A binder for this site on a putative PIN family toxin from Archangiaceae must cover exposed hydrophobic side chains while accommodating the acids and bases around them. Burying a nonpolar surface is favorable, but burying a charge without a partner is costly. The structures and outcomes described here are a model's predictions, unverified by experiment.

Target: MPPSPPTPQAPLSLILDTNVVLDLLLFNDPLARGLSEALSVDKLIAWADRDTLTELERVLTFRDFPREGVNRHALLERYRGLVRLAPEATAPVAGVPRCRDRSDQKFLELAARTGAHWLVSKDRQVLSLADRRGLPFEILSLRQASARLAGFSG

Starting binder: QVVYLTREELRRYRRMLRRAANNPDLSKDFRALAKLMFNQLSGGDEIISDAQFRFLAKFLVRIKKKYKKLKKKKKKKQ

Structure prediction before any mutation:
């Protein structure tokens, strides 16, 4: 019997908060390596929208952002190559909790709107919402996401 | 490729970052960057990448420079 052809797989989709994006693109965090590799070969979909892109651009242009050895234009270009732009919001999505850090609410809303499987974050106030009932997505730390991806390759 | 922080170092850096993030004498953008760096360390991880540590170290120097500027500003007004 010849081997079966590979079955097409729907890619896992996720939202990355700004700290995790910096881990991928600037800090070269070893925990982010599997995530970065999976994104670069389209095994994962990472969604962004105008608001999350604007936050990254604003952070990179802060006057006091340490810039030594950092090519901000190239970093933004790499980021645009790793993410897909989500469609604009048309209606609210039920089940989105309110985050005490109001600046992170956009990531929660985007995750719900896109039907993402994961929101990956380093913000403890975002992570504290992980156990809320009825969430339409999972909230994971970078360490948890890395562990999950390592299990998929098995 | 990783840096191991002691618990005391982690607490000290987080305190410096939290204080900068909440200091009304610093600009809104500076406070936002301090908050972002605080979140980088807020998980209690004692292990960070070398690149992350170098970035943190540069930003901590900027915090010190900002405080020196604020101190000189107050001294001149007296």
């Amino acid at each position: 019997m010849p081997p079966s052809p590979p079955t097409p797989q729907a890619p896992l989709s996720l939202i990355l908060d700004t700290n995790v994006v910096l881990d991928l693109l600037l800090f070269n965090d070893p925990l982010a390596r599997g995530l970065s590799e999976a994104l670069s070969v389209d095994k994962l979909i990472a969604w962004a929208d105008r608001d999350t892109l604007t936050e990254l651009e604003r952070v990179l242009t802060f006057r006091d952002f340490p810039r030594e050895g950092v090519n901000r234009h190239a970093l933004l270009e790499r980021y645009r190559g790793l993410v897909r732009l989500a469609p604009e919001a048309t209606a609210p999505v039920a089940g989105v909790p309110r985050c005490r850090d109001r600046s992170d609410q956009k990531f929660l809303e985007l995750a719900a709107r896109t039907g993402a499987h994961w929101l990956v974050s380093k913000d403890r106030q975002v992570l504290s919402l992980a156990d809320r009932r009825g969430l339409p997505f999972e909230i994971l730390s970078l360490r948890q996401a890395s562990a999950r991806l390592a299990g998929f390759s098995g | 490729q990783v840096v191991y922080l002691t618990r005391e170092e982690l607490r000290r850096y987080r305190r410096m970052l939290r204080r900068a993030a909440n200091n009304p004498d610093l600009s809104k953008d500076f406070r936002a960057l301090a908050k972002l760096m605080f979140n980088q360390l807020s998980g209690g991880d004692e292990i960070i990448s070398d690149a992350q540590f170098r970035f943190l170290a540069k930003f901590l120097v900027r915090i010190k420079k900002k405080y020196k500027k604020l101190k000189k500003k107050k001294k001149k007004k007296q």

The 78-residue binder meets the site mainly through its second and third helices. Every replacement is in the binder, and each variant is compared with the baseline, the best design so far.

G44S/Q52K changes a loop glycine that grazes target R124 and a third-helix glutamine lying against target F27. In this variant, predicted recognition of the target improves. S44 makes no steady contact, whereas K52 keeps F27 and forms salt bridges with target D23 and D29. Those pairings probably outweigh the nearby positive charge of target K122. Both replacements enter the baseline.

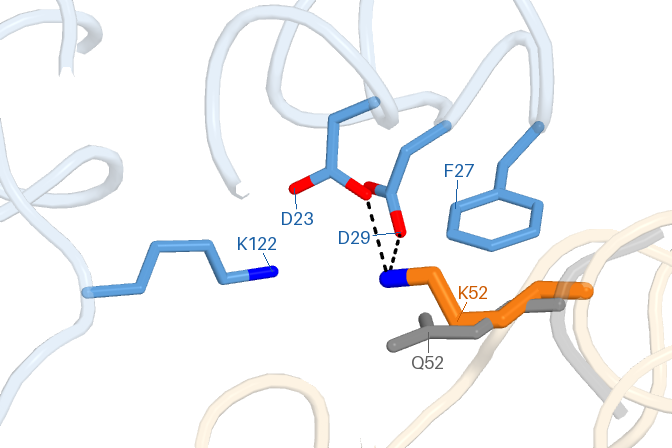
Q52K beside target D23, F27, D29 and K122, with the old side chain gray, the new one orange and target residues blue. Dashes in these pictures mark polar contacts in a single prediction; some don't hold up in repeat predictions, and the text doesn't count them.

R14H/D29Q alters a first-helix arginine near the like-charged target R124, and a second-helix aspartate that pairs with target R58 and touches F62. Should these replacements be made, recognition is expected to stay about the same. Q29 trades the salt bridge for a hydrogen bond to the backbone of target R63, which may compensate.

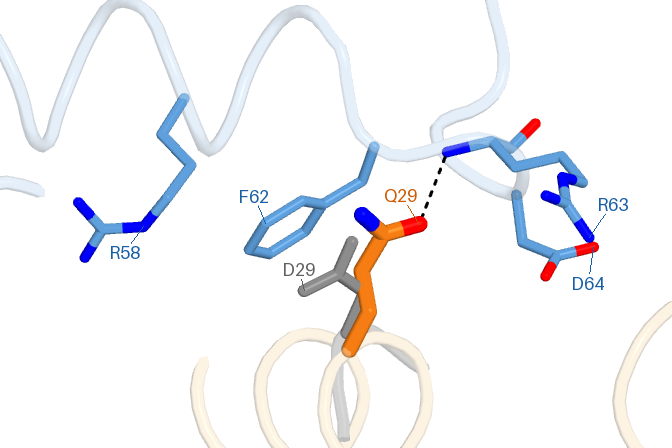
D29Q with target R58, F62, R63 and D64.

L33Y/N39D changes two second-helix residues: a leucine against target F62 and F65, and an asparagine hydrogen-bonded to target D123. With this pair, the binder's modelled hold loosens. Y33 adds contacts with target D64 and P66, but D39 puts acid beside acid at D123, a plausible source of repulsion.

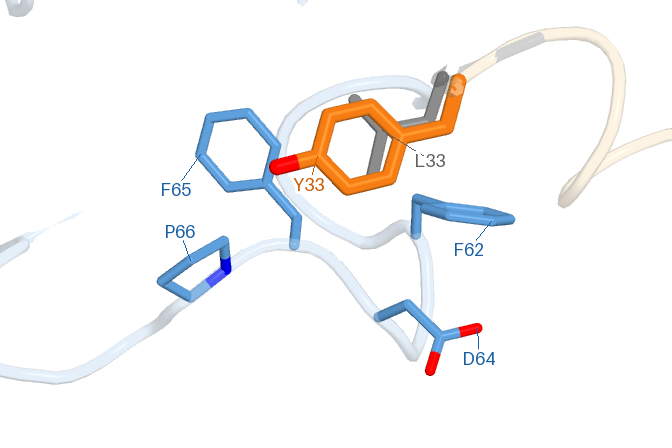
L33Y with target F62, D64, F65 and P66.

R14N/K52R replaces the arginine near target R124 and the lysine bridging target D23 and D29. In this variant, predicted recognition is poorer than in the baseline. N14 has no steady contact and R52 keeps both salt bridges, so the contacts do not explain the decline.

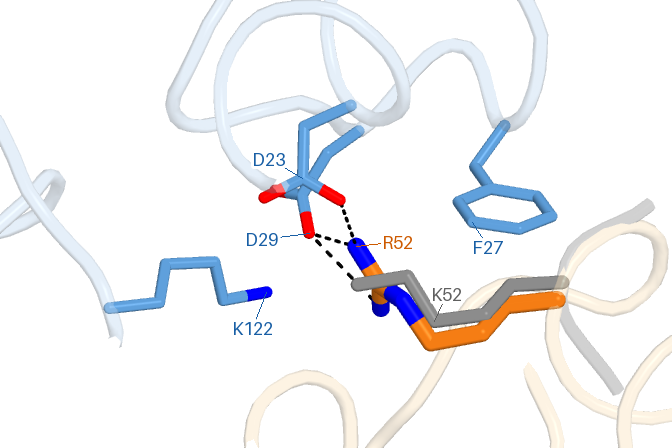
K52R with target D23, F27, D29 and K122.

L36N/S49A changes a second-helix leucine resting on target N19 and V59, and a strand serine hydrogen-bonded to the backbone of target F27. Should both be made, predicted recognition deteriorates sharply. N36 loses V59 and the backbone hydrogen bond to N19, while A49 has no hydroxyl to offer. Either loss could be responsible.

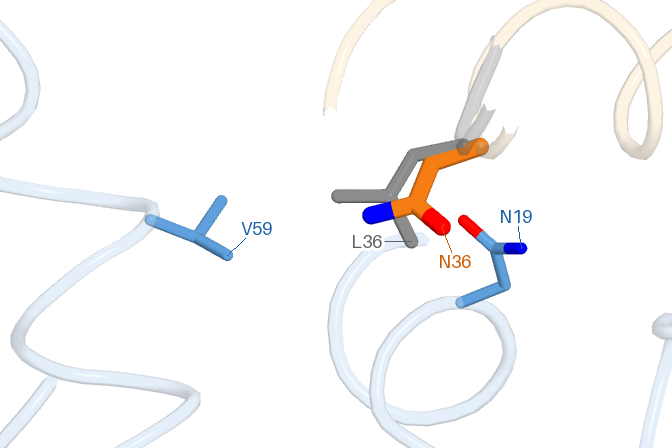
L36N with target N19 and V59.

L36Q/F55I changes that same leucine and a third-helix phenylalanine nestled among target L26, F27, F65 and P66. With these replacements, the computed hold loosens greatly. Q36 hydrogen-bonds to target E55 but leaves V59, and I55 no longer reaches target F65. A new polar bond apparently cannot repay the lost hydrophobic packing.

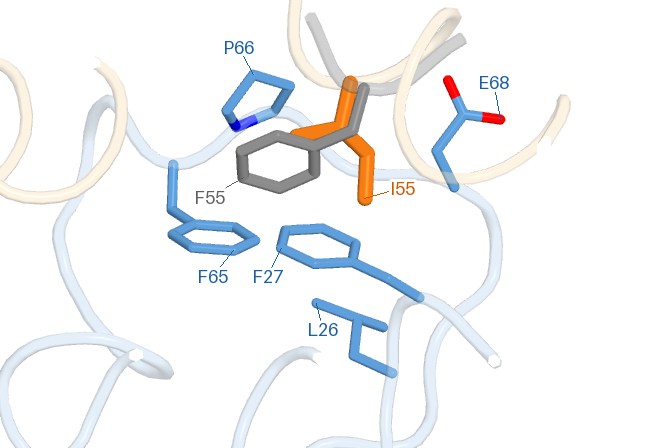
F55I with target L26, F27, F65, P66 and E68.

L36Y/F38V again replaces the leucine on target N19 and V59, along with a phenylalanine that only brushes target R124. In this variant, predicted recognition roughly equals the baseline's. V38 makes no steady contact. Y36 hydrogen-bonds to target E55, as glutamine does, yet retains V59, suggesting that nonpolar contact there matters more than leucine's exact shape.

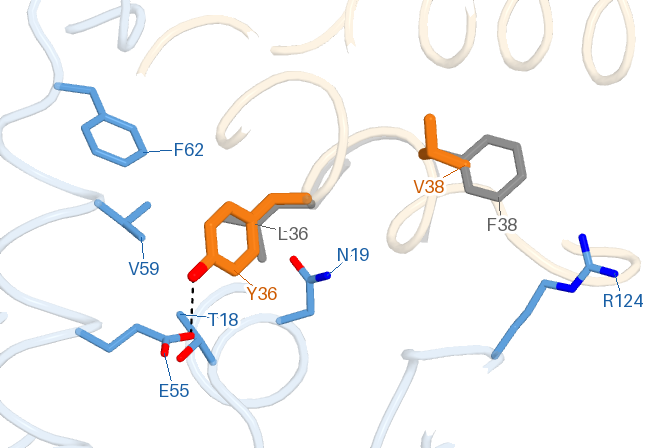
L36Y/F38V with target T18, N19, E55, V59, F62 and R124.

R14M/F30L changes the arginine near target R124 and a second-helix phenylalanine against target D64. Should this pair be introduced, recognition is expected to continue essentially unaltered. L30 still touches D64, so the ring seems dispensable, and removing the like charge at position 14 brings no evident benefit.

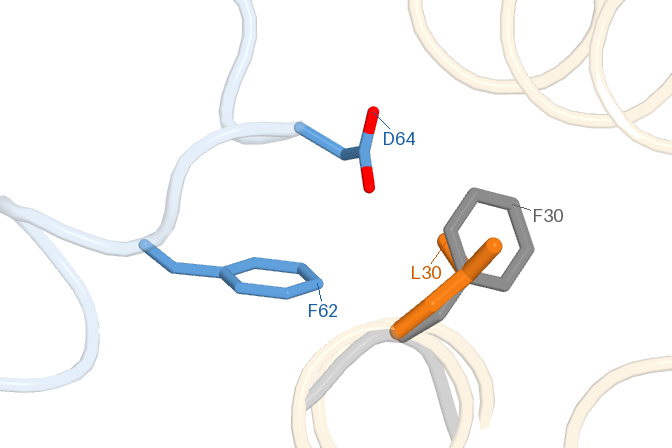
F30L with target F62 and D64.

D29E/F38V lengthens the acid paired with target R58 and shrinks the residue skimming target R124. With these changes, the predicted hold is much the same. E29 keeps target F62 but loses the salt bridge, which therefore appears nonessential.

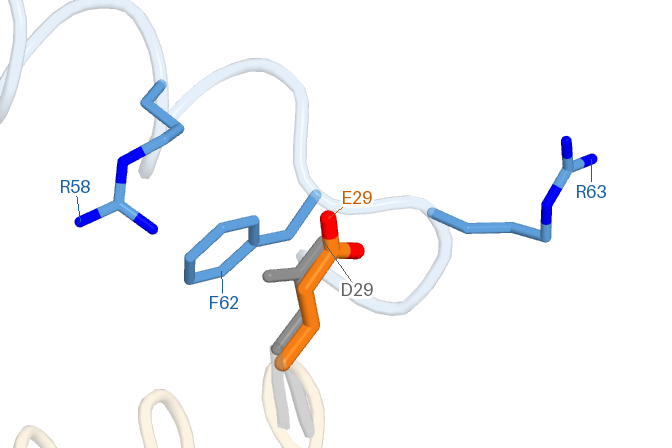
D29E with target R58, F62 and R63.

F55L/R62I replaces the ring among target L26, F27, F65 and P66, and a third-helix arginine that touches target P66 and hydrogen-bonds to the D64 backbone. In this variant, predicted recognition is far poorer. L55 loses L26, and I62 gives up both P66 and the hydrogen bond. Smaller aliphatic residues may underfill the space at 55, although neither is tested alone.

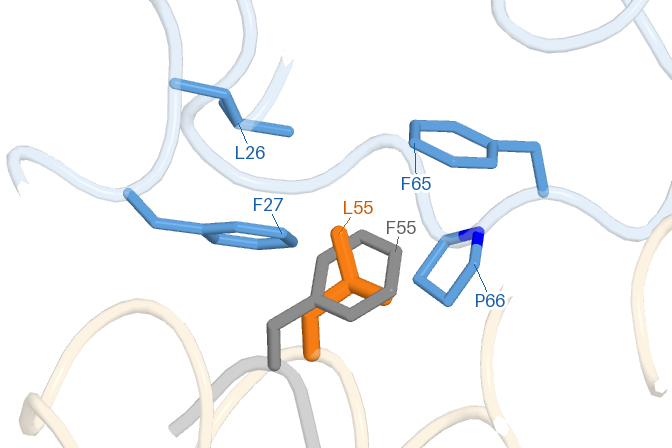
F55L with target L26, F27, F65 and P66.

A32L/N39T changes a second-helix alanine on target F62 and the asparagine bonded to target D123. Should both be made, predicted recognition stays about level. L32 reaches target E55, R58 and V59, while T39 shifts to target N19 and K122. The fresh packing may offset the lost hydrogen bond.

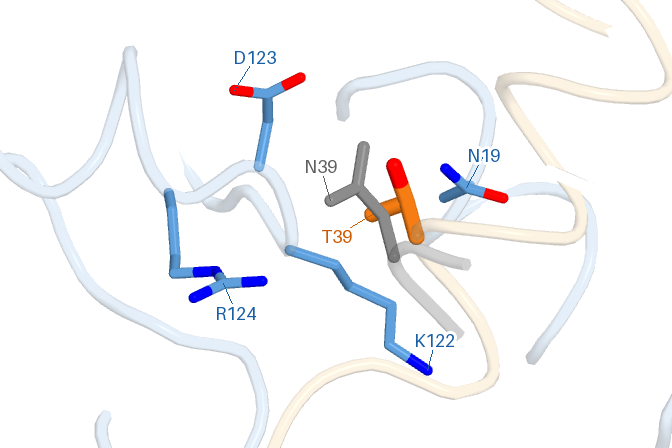
N39T with target N19, K122, D123 and R124.

D29I/N39Y replaces the polar partners of target R58 and D123. With this pair, the modelled hold loosens markedly. I29 keeps only target F62, and Y39 lies against target D123 and R124 without hydrogen-bonding. Earlier variants tolerate losing either polar link, so losing both, or fitting bulkier hydrophobic groups among charges, may be the difficulty.

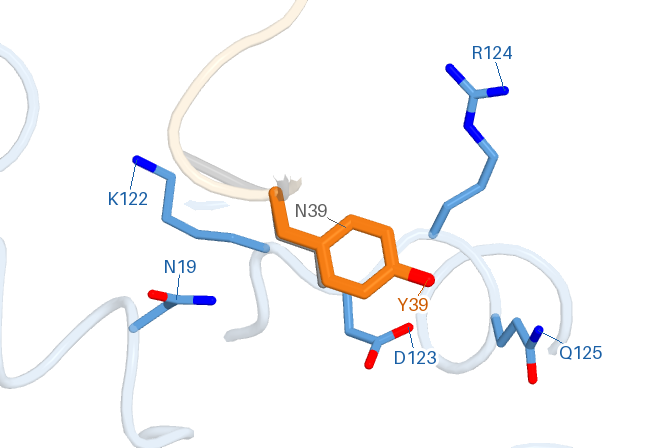
N39Y with target N19, K122, D123, R124 and Q125.

A32K/A51P changes two alanines, one on target F62 and the other, in the third helix, on target F27. In this variant, predicted recognition improves over the baseline. K32 forms a salt bridge with target E55 and a hydrogen bond with S103, while P51 keeps F27. Leucine also reaches E55 without an overall gain, so charge pairing is a likely contributor, though proline may help by stiffening the backbone. Both replacements join the baseline.

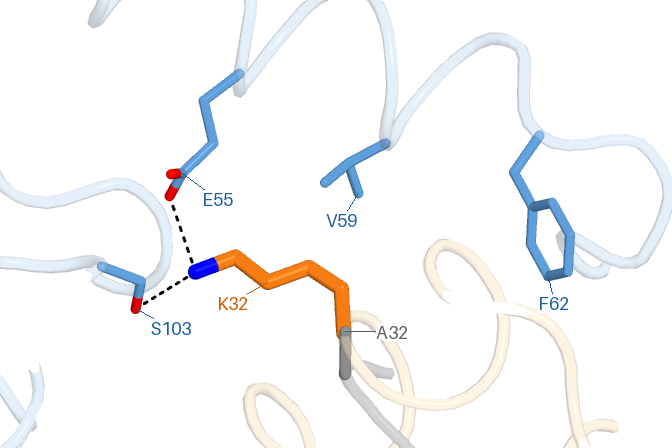
A32K with target E55, V59, F62 and S103.

R12E/K58Q changes a first-helix arginine with no steady target contact and a third-helix lysine that touches target P66 and pairs with E68. Should these be made, recognition is expected to remain about the same. E12 stays out of contact. Q58 retains P66 and hydrogen-bonds to E68, apparently an adequate substitute for the salt bridge.

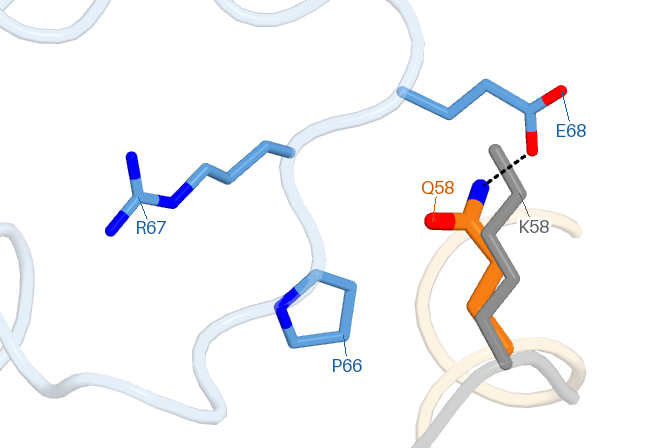
K58Q with target P66, R67 and E68.

L33A/K58V shortens the leucine on target F62 and F65 and the lysine paired with target E68. With these replacements, the predicted hold loosens. A33 still touches both rings, presumably over less surface, and V58 keeps P66 but offers E68 no polar partner. Both could contribute.

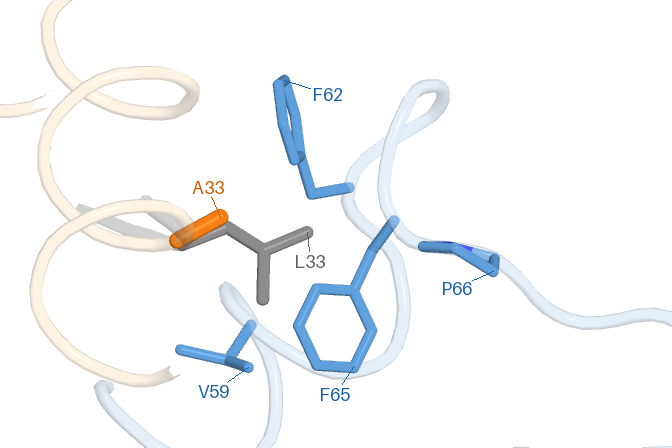
L33A with target V59, F62, F65 and P66.

D29H/K35I changes the aspartate paired with target R58 and a second-helix lysine bridging target D101 and D123. In this variant, predicted recognition is poorer. H29 still hydrogen-bonds to R58, but I35 has no steady contact. Since position 29 tolerates losing its charge, the missing lysine bridges are the likelier cause.

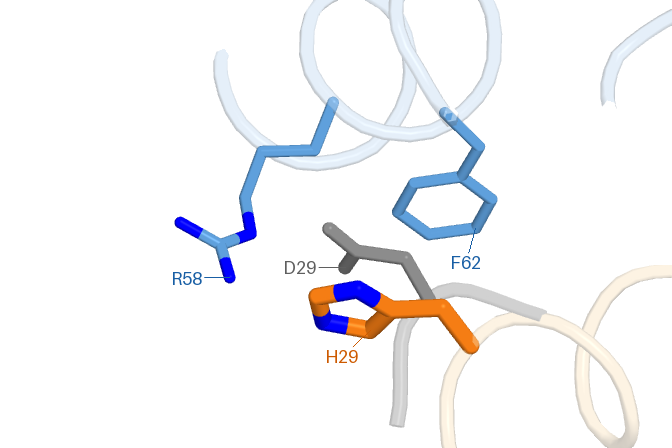
D29H with target R58 and F62.

The best design overall carries A32K/G44S/A51P/Q52K and is predicted to bind better than the start.

Final binder: QVVYLTREELRRYRRMLRRAANNPDLSKDFRKLAKLMFNQLSGSDEIISDPKFRFLAKFLVRIKKKYKKLKKKKKKKQ

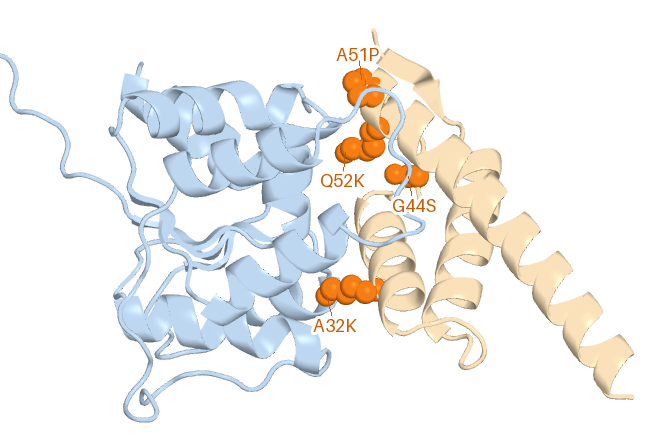
The final complex, with the target pale blue, the binder pale orange and side chains that differ from the start as orange spheres.

The predictions favor a hydrophobic center ringed by matched polar groups, though paired replacements leave individual contributions uncertain. In the binder, they favor phenylalanine at 55 for target L26, F27, F65 and P66, leucine at 33 for target F62 and F65, and leucine or tyrosine at 36 to reach target V59. Lysines suit the acidic rim: binder 52 for target D23 and D29, 32 for E55, and 35 for D101 and D123. Binder 58 can be lysine or glutamine, and 39 is best kept small and neutral. The binder's Q40, S49 and R62 supply hydrogen bonds to the target backbone that seem worth preserving. The changes to avoid are smaller side chains at binder 33 or 55, amides at 36, an acid or bulky ring at 39, and hydrophobic residues that leave the target's acids without partners.